The target was azurin from Luteimonas aestuarii.

Target sequence: MDADSRAADVAGCATILTSNDAMQFDADAIVIPASCASFTIHLTHVGTLPIGAMGHNVVIARAADMPAIVADGMAATPRHIKPGDTRVIAHTDMIGGGGSTSVTFDVALVREGGPYRFFCSFPGHLARMQGSLQVQ

Starting binder: RLLRPLTPTEKLIFSSMVKKIEYYHRRGEDEKGIAALRKLARENPEFAHVFDEVIRRFLEFRRRGGTDFSELPRDV

All structures and outcomes described here were computed, not measured in an assay.

Carrying p.Lys20Gln + p.Tyr23Trp, the binder formed a stronger predicted interaction than the starting design, and this mutant became the reference. Both positions lay on binder helix 1. Gln20 kept the lysine's packing against target Pro123 and added a hydrogen bond to the Met74 backbone. Where tyrosine had touched only target Met74, Trp23 covered Ala71, Met74 and Ala75 and hydrogen-bonded to the Ala71 backbone. Amide and indole NH groups suit exposed carbonyls, so either substitution could have contributed.

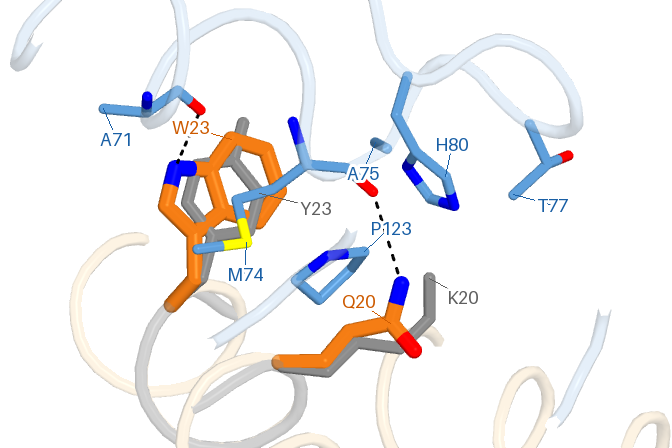
The p.Lys20Gln + p.Tyr23Trp substitutions near target Ala71, Met74, Ala75 and Pro123, with old side chains gray, new ones orange and target residues blue. Here and below, any dashes link polar atoms that lie close in one sampled model; only those that persist from model to model count as bonds in the text.

Swapped into the reference, p.Ala36Glu + p.Leu40Lys boosted predicted binding, and both were kept. On helix 2, Leu40 had rested against target Gly52, whereas Lys40 hydrogen-bonded to its backbone, which glycine leaves accessible. Glu36 only grazed target Thr77, where alanine had made no consistent contact. The new bond was the likelier explanation, though neither substitution was tested alone.

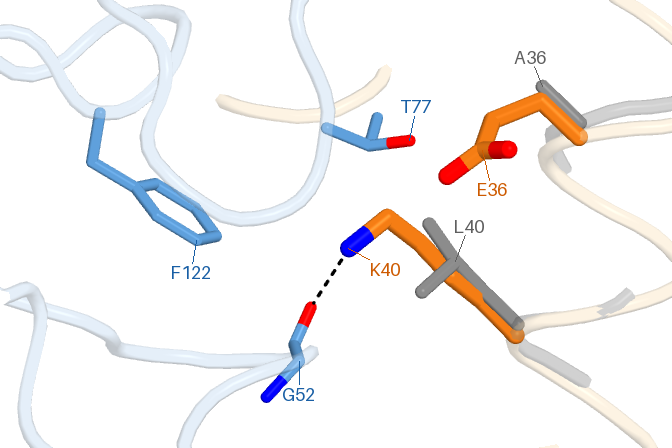
The p.Ala36Glu + p.Leu40Lys substitutions with target Gly52, Thr77 and Phe122.

For p.Leu12Tyr + p.Met17Gln, predicted binding deteriorated sharply, and the reference stood. On helix 1, Tyr12 retained the leucine's contacts with target Ala22 and Met23 and also reached Arg128, while binder Ile13 picked up target Leu49. However, Met17 had packed against target Phe122, and Gln17 merely brushed that ring and Gly52. Trading a pliable thioether for a polar amide may have cost more than the added contacts returned.

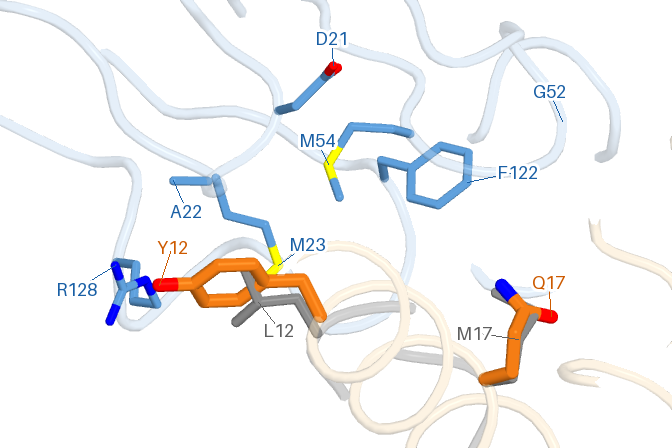
The p.Leu12Tyr + p.Met17Gln substitutions with target Ala22, Met23, Gly52, Phe122 and Arg128.

With p.Lys40Ile + p.Asn44Lys + p.Phe47Leu, the modelled interaction was far weaker than the reference's, and the complex could not be placed reliably. Isoleucine could not supply the lysine's hydrogen bond to target Gly52. In the binder's loop, Asn44 had lain against target Pro50, and Phe47 against Leu49 and Pro50. The lost bond was one possible cause, but the three effects could not be separated.

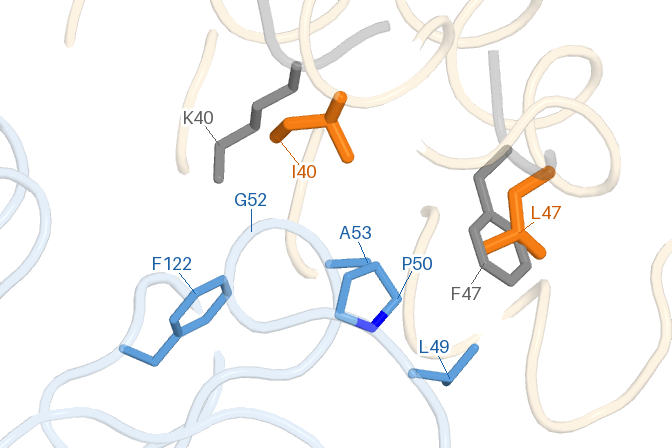
The p.Lys40Ile and p.Phe47Leu substitutions with target Leu49, Pro50 and Gly52.

Introducing p.Leu12His + p.Gln20Asp + p.Glu46Gln severely impaired predicted binding and left the pose uncertain. Histidine brought polarity to the leucine's contact with target Ala22 and Met23. Aspartate, shorter than glutamine and normally unable to donate a hydrogen bond, was unlikely to preserve the link to the target's Met74 backbone. Glu46, in the binder's loop, had only skimmed target Pro50.

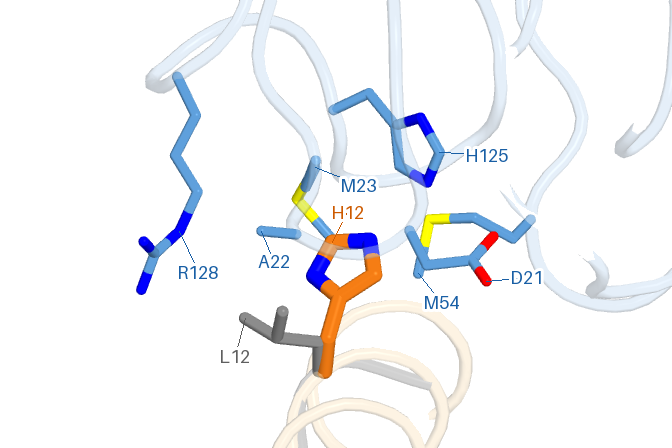
The p.Leu12His substitution, overlaid on the reference pose, near target Ala22, Met23 and His125.

In the p.Ser16Leu + p.Glu46Gln mutant, predicted binding fell steeply, with no dependable pose. Ser16, on helix 1, had hydrogen-bonded to the backbone of target Pro123, and leucine replaced its hydroxyl with nonpolar bulk. Since Glu46 was peripheral, position 16 seemed the more probable cause.

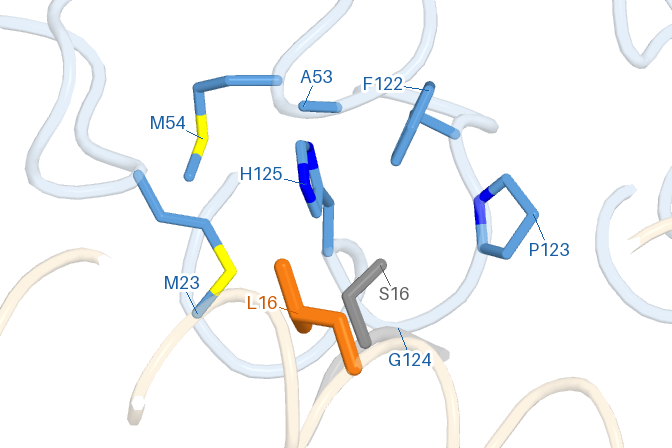
The p.Ser16Leu substitution with target Met23, Pro123, Gly124 and His125.

Carrying p.Thr9Ile + p.Tyr24Ile + p.Phe51Ile, the binder had a much weaker predicted interaction and no well-defined placement. Thr9 had touched target Leu49. Tyr24 on helix 1 and Phe51 on helix 3 had covered target Ala75 and Ala53, respectively. A small alanine leaves room for a broad ring, and the shorter, branched isoleucines may have failed to fill that space.

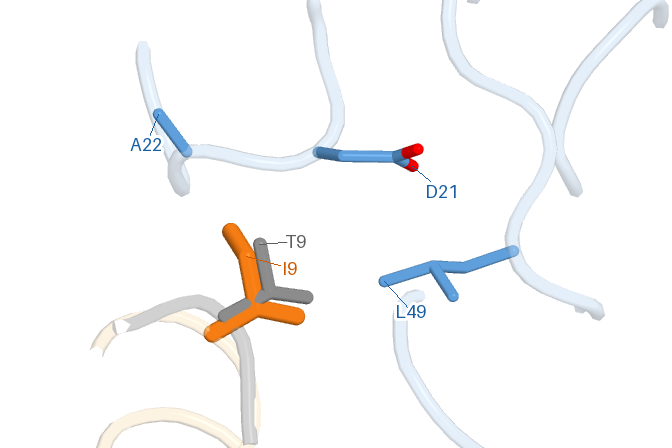
The p.Thr9Ile substitution with target Asp21, Ala22 and Leu49.

Placed in the reference, p.Gln20Arg + p.Tyr24Glu + p.Phe51Leu greatly reduced predicted binding, leaving the arrangement unresolved. The same two rings were removed, this time with a carboxylate replacing the one on target Ala75. Arginine can donate hydrogen bonds, but its longer side chain may not have fitted the glutamine's place by target Met74 and Pro123.

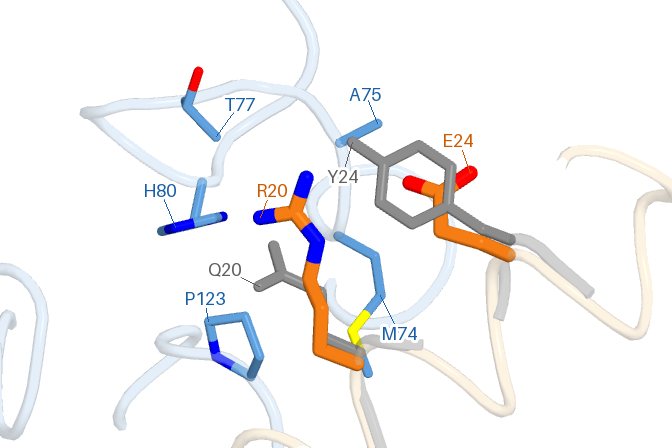
The p.Gln20Arg + p.Tyr24Glu substitutions, overlaid on the reference pose, near target Met74, Ala75 and Pro123.

For p.Trp23Leu + p.Phe51Tyr, predicted binding deteriorated markedly, and no trustworthy pose emerged. Leucine lacked both the indole NH that had bonded to target Ala71 and the broad face that had covered Met74 and Ala75. Tyr51 kept a ring but added a hydroxyl to a side chain that had met nonpolar target Ala53. Either could have mattered.

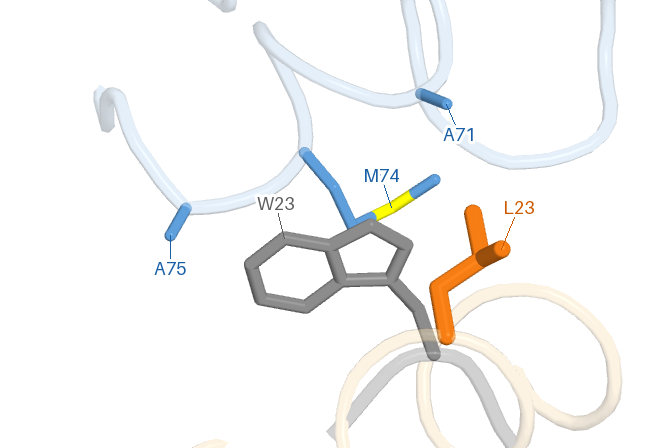
The p.Trp23Leu substitution with target Ala71, Met74 and Ala75.

With p.Thr9Ile + p.Lys19Ala + p.Phe47Leu, the predicted interaction was stronger, and this mutant became the reference. On helix 1, position 9 moved from target Leu49 to Asp21 and Ala22, and Ala19 only brushed Met74 and Gly124, where lysine had packed on Gly124. Leu47 kept target Pro50 but released Leu49, which binder Ile13 took up. The contacts did not clearly explain the gain. Ile9 and Leu47 were evidently tolerated here, which suggested that their companion substitutions had driven the earlier losses.

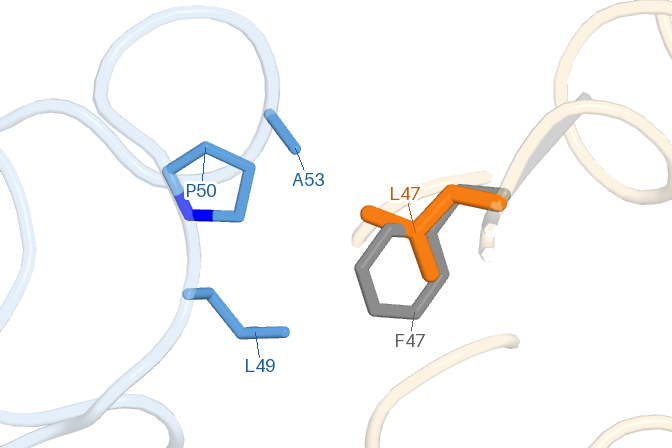
The p.Phe47Leu substitution with target Leu49, Pro50 and Ala53.

Swapped into this reference, p.Ile9Leu + p.Ser16Gln heavily impaired predicted binding. Leu9 kept target Asp21 but exchanged Ala22 for Leu49, and binder Trp23 gained packing on target Ala71. Gln16 lay against target Met23, Gly124 and His125 without the serine's hydrogen bond to Pro123. Polarity alone apparently did not suffice at position 16, where a short side chain may be needed.

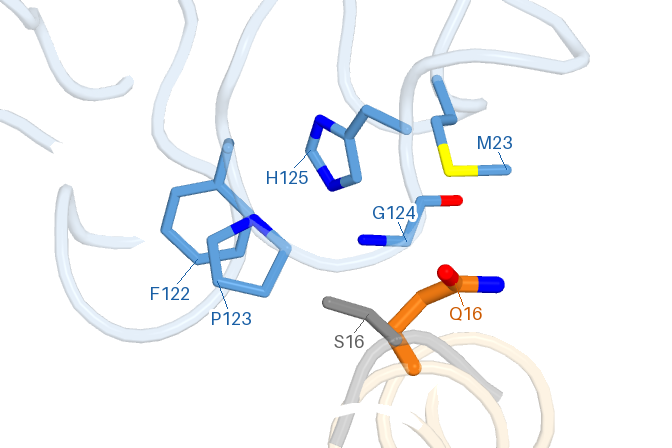
The p.Ser16Gln substitution with target Met23, Pro123, Gly124 and His125.

For p.Gln20Arg + p.Trp23Glu + p.Leu47Lys, predicted binding dropped far below the reference, without a credible pose. Both residues that had hydrogen-bonded to the target's Ala71 and Met74 backbone were replaced. Charges also took the place of nonpolar surfaces that had met target Met74, Ala75 and Pro50, probably a poor match.

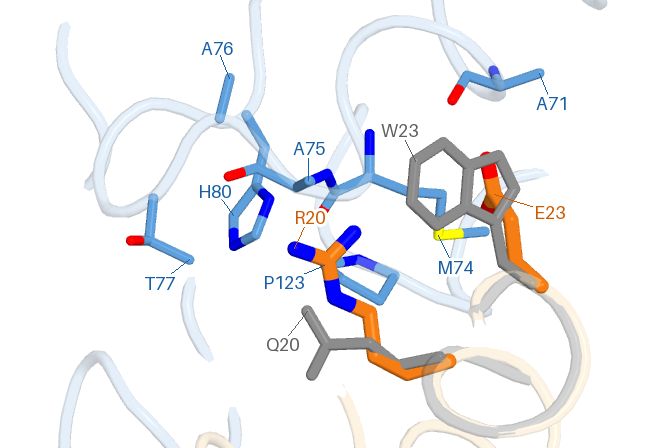
The p.Gln20Arg + p.Trp23Glu substitutions, overlaid on the reference pose, near target Ala71, Met74, Ala75 and Pro123.

Bearing p.Lys40Leu + p.Phe51Gln, the binder formed a far weaker predicted interaction, and its position was indeterminate. Restoring Leu40 forfeited the hydrogen bond to target Gly52, while glutamine replaced the ring on Ala53. Leucine had been compatible with a defined interface in the starting design, so Gln51 probably contributed.

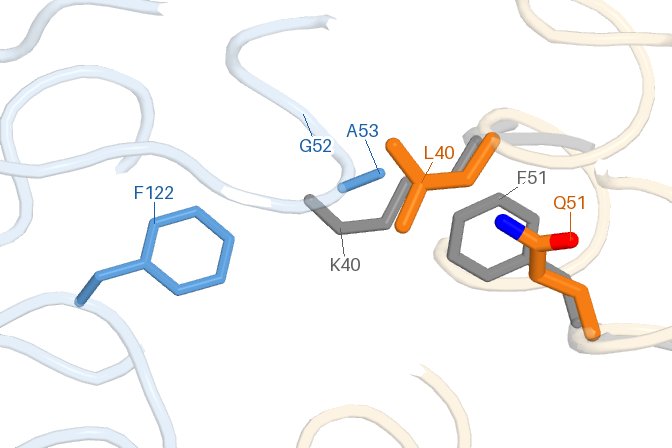
The p.Lys40Leu + p.Phe51Gln substitutions with target Gly52, Ala53 and Phe122.

Introducing p.Ile13Phe + p.Gln20Asp + p.Tyr24Trp sharply lowered predicted binding, again with no reliable placement. Ile13, on helix 1, had fitted against target Leu49 and Ala53, and Tyr24 against Ala75. Larger rings may have crowded those sites, although the likely loss of the glutamine's bond to target Met74 confounded that reading.

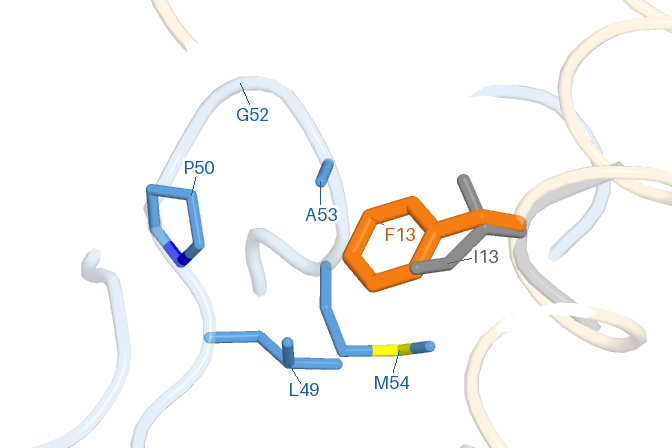
The p.Ile13Phe substitution, overlaid on the reference pose, near target Leu49, Pro50 and Ala53.

In the p.Ile9Glu + p.Phe51Val mutant, predicted binding deteriorated greatly. Glu9 left target Asp21 and Ala22 for Leu49, perhaps repelled by the aspartate, and the small Val51 no longer held Ala53. The effects spread: binder Met17 lost target Phe122, Gln20 its bond to target Met74, and Leu47 its contact with target Pro50, suggesting that the whole binder had shifted.

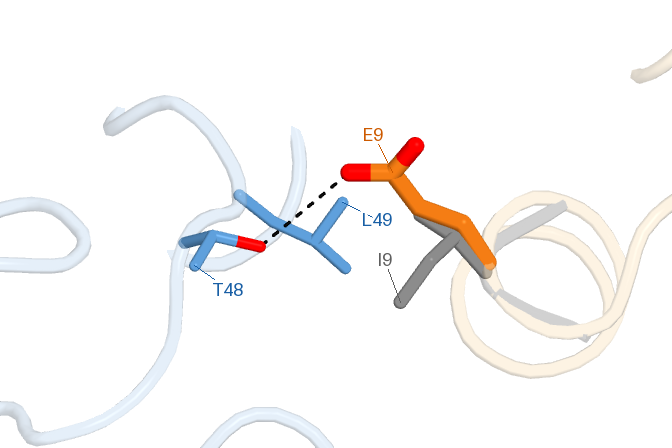
The p.Ile9Glu substitution near target Thr48 and Leu49, with the reference binder overlaid on the mutant's pose.

With p.Ser16Leu + p.Ala19Thr + p.Phe51Trp, the predicted interaction was much weaker than the reference's. Leu16 packed against target Met23, Gly124 and His125 in place of the Pro123 hydrogen bond. Thr19 made no lasting contact, and Trp51 still met target Ala53. Binder Ile9 slid from target Asp21 and Ala22 to Leu49, binder Leu12 exchanged Ala22 for Met54, and binder Glu36 settled on Thr77. Extra bulk at position 16 may have displaced helix 1.

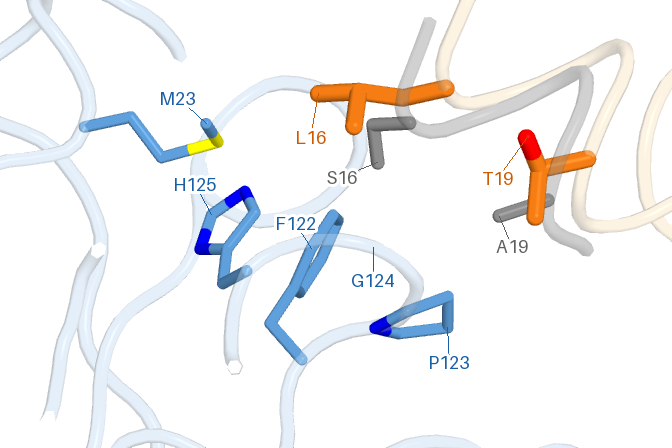
The p.Ser16Leu + p.Ala19Thr substitutions with target Met23, Pro123, Gly124 and His125.

The best design therefore carried p.Thr9Ile + p.Lys19Ala + p.Lys20Gln + p.Tyr23Trp + p.Ala36Glu + p.Leu40Lys + p.Phe47Leu. It was predicted to bind far better than the starting design, through a confidently modelled interface.

Final binder: RLLRPLTPIEKLIFSSMVAQIEWYHRRGEDEKGIAELRKKARENPELAHVFDEVIRRFLEFRRRGGTDFSELPRDV

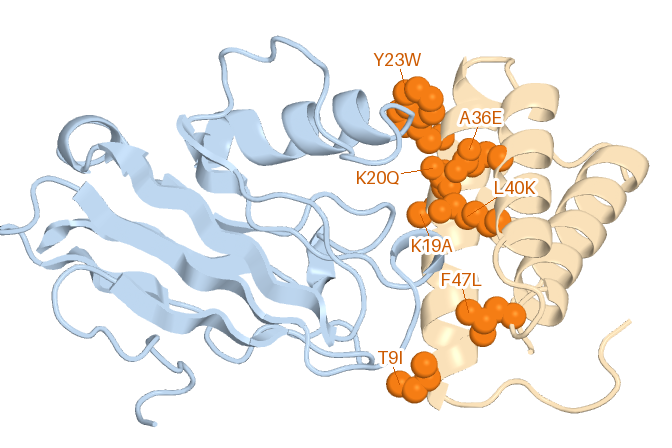
The whole final complex, with the target pale blue, the binder pale orange and side chains that differ from the start as orange spheres.

The predictions favored a binder that combined nonpolar packing with hydrogen bonds to the target's backbone: a small hydroxyl at position 16 for Pro123, an amide at 20 for Met74, an indole at 23 for Ala71 and a lysine at 40 for Gly52. Around these, they favored hydrophobic side chains at 9, 12, 13, 17 and 47, against target Ala22, Met23, Leu49, Pro50, Ala53 and Phe122, with Tyr24 over target Ala75 and Phe51 over target Ala53. They disfavored enlarging Ser16, putting aspartate or arginine at 20, replacing Trp23, Tyr24 or Phe51, and adding polar groups at the nonpolar contacts. Because every mutant combined substitutions, each of these preferences remained an inference.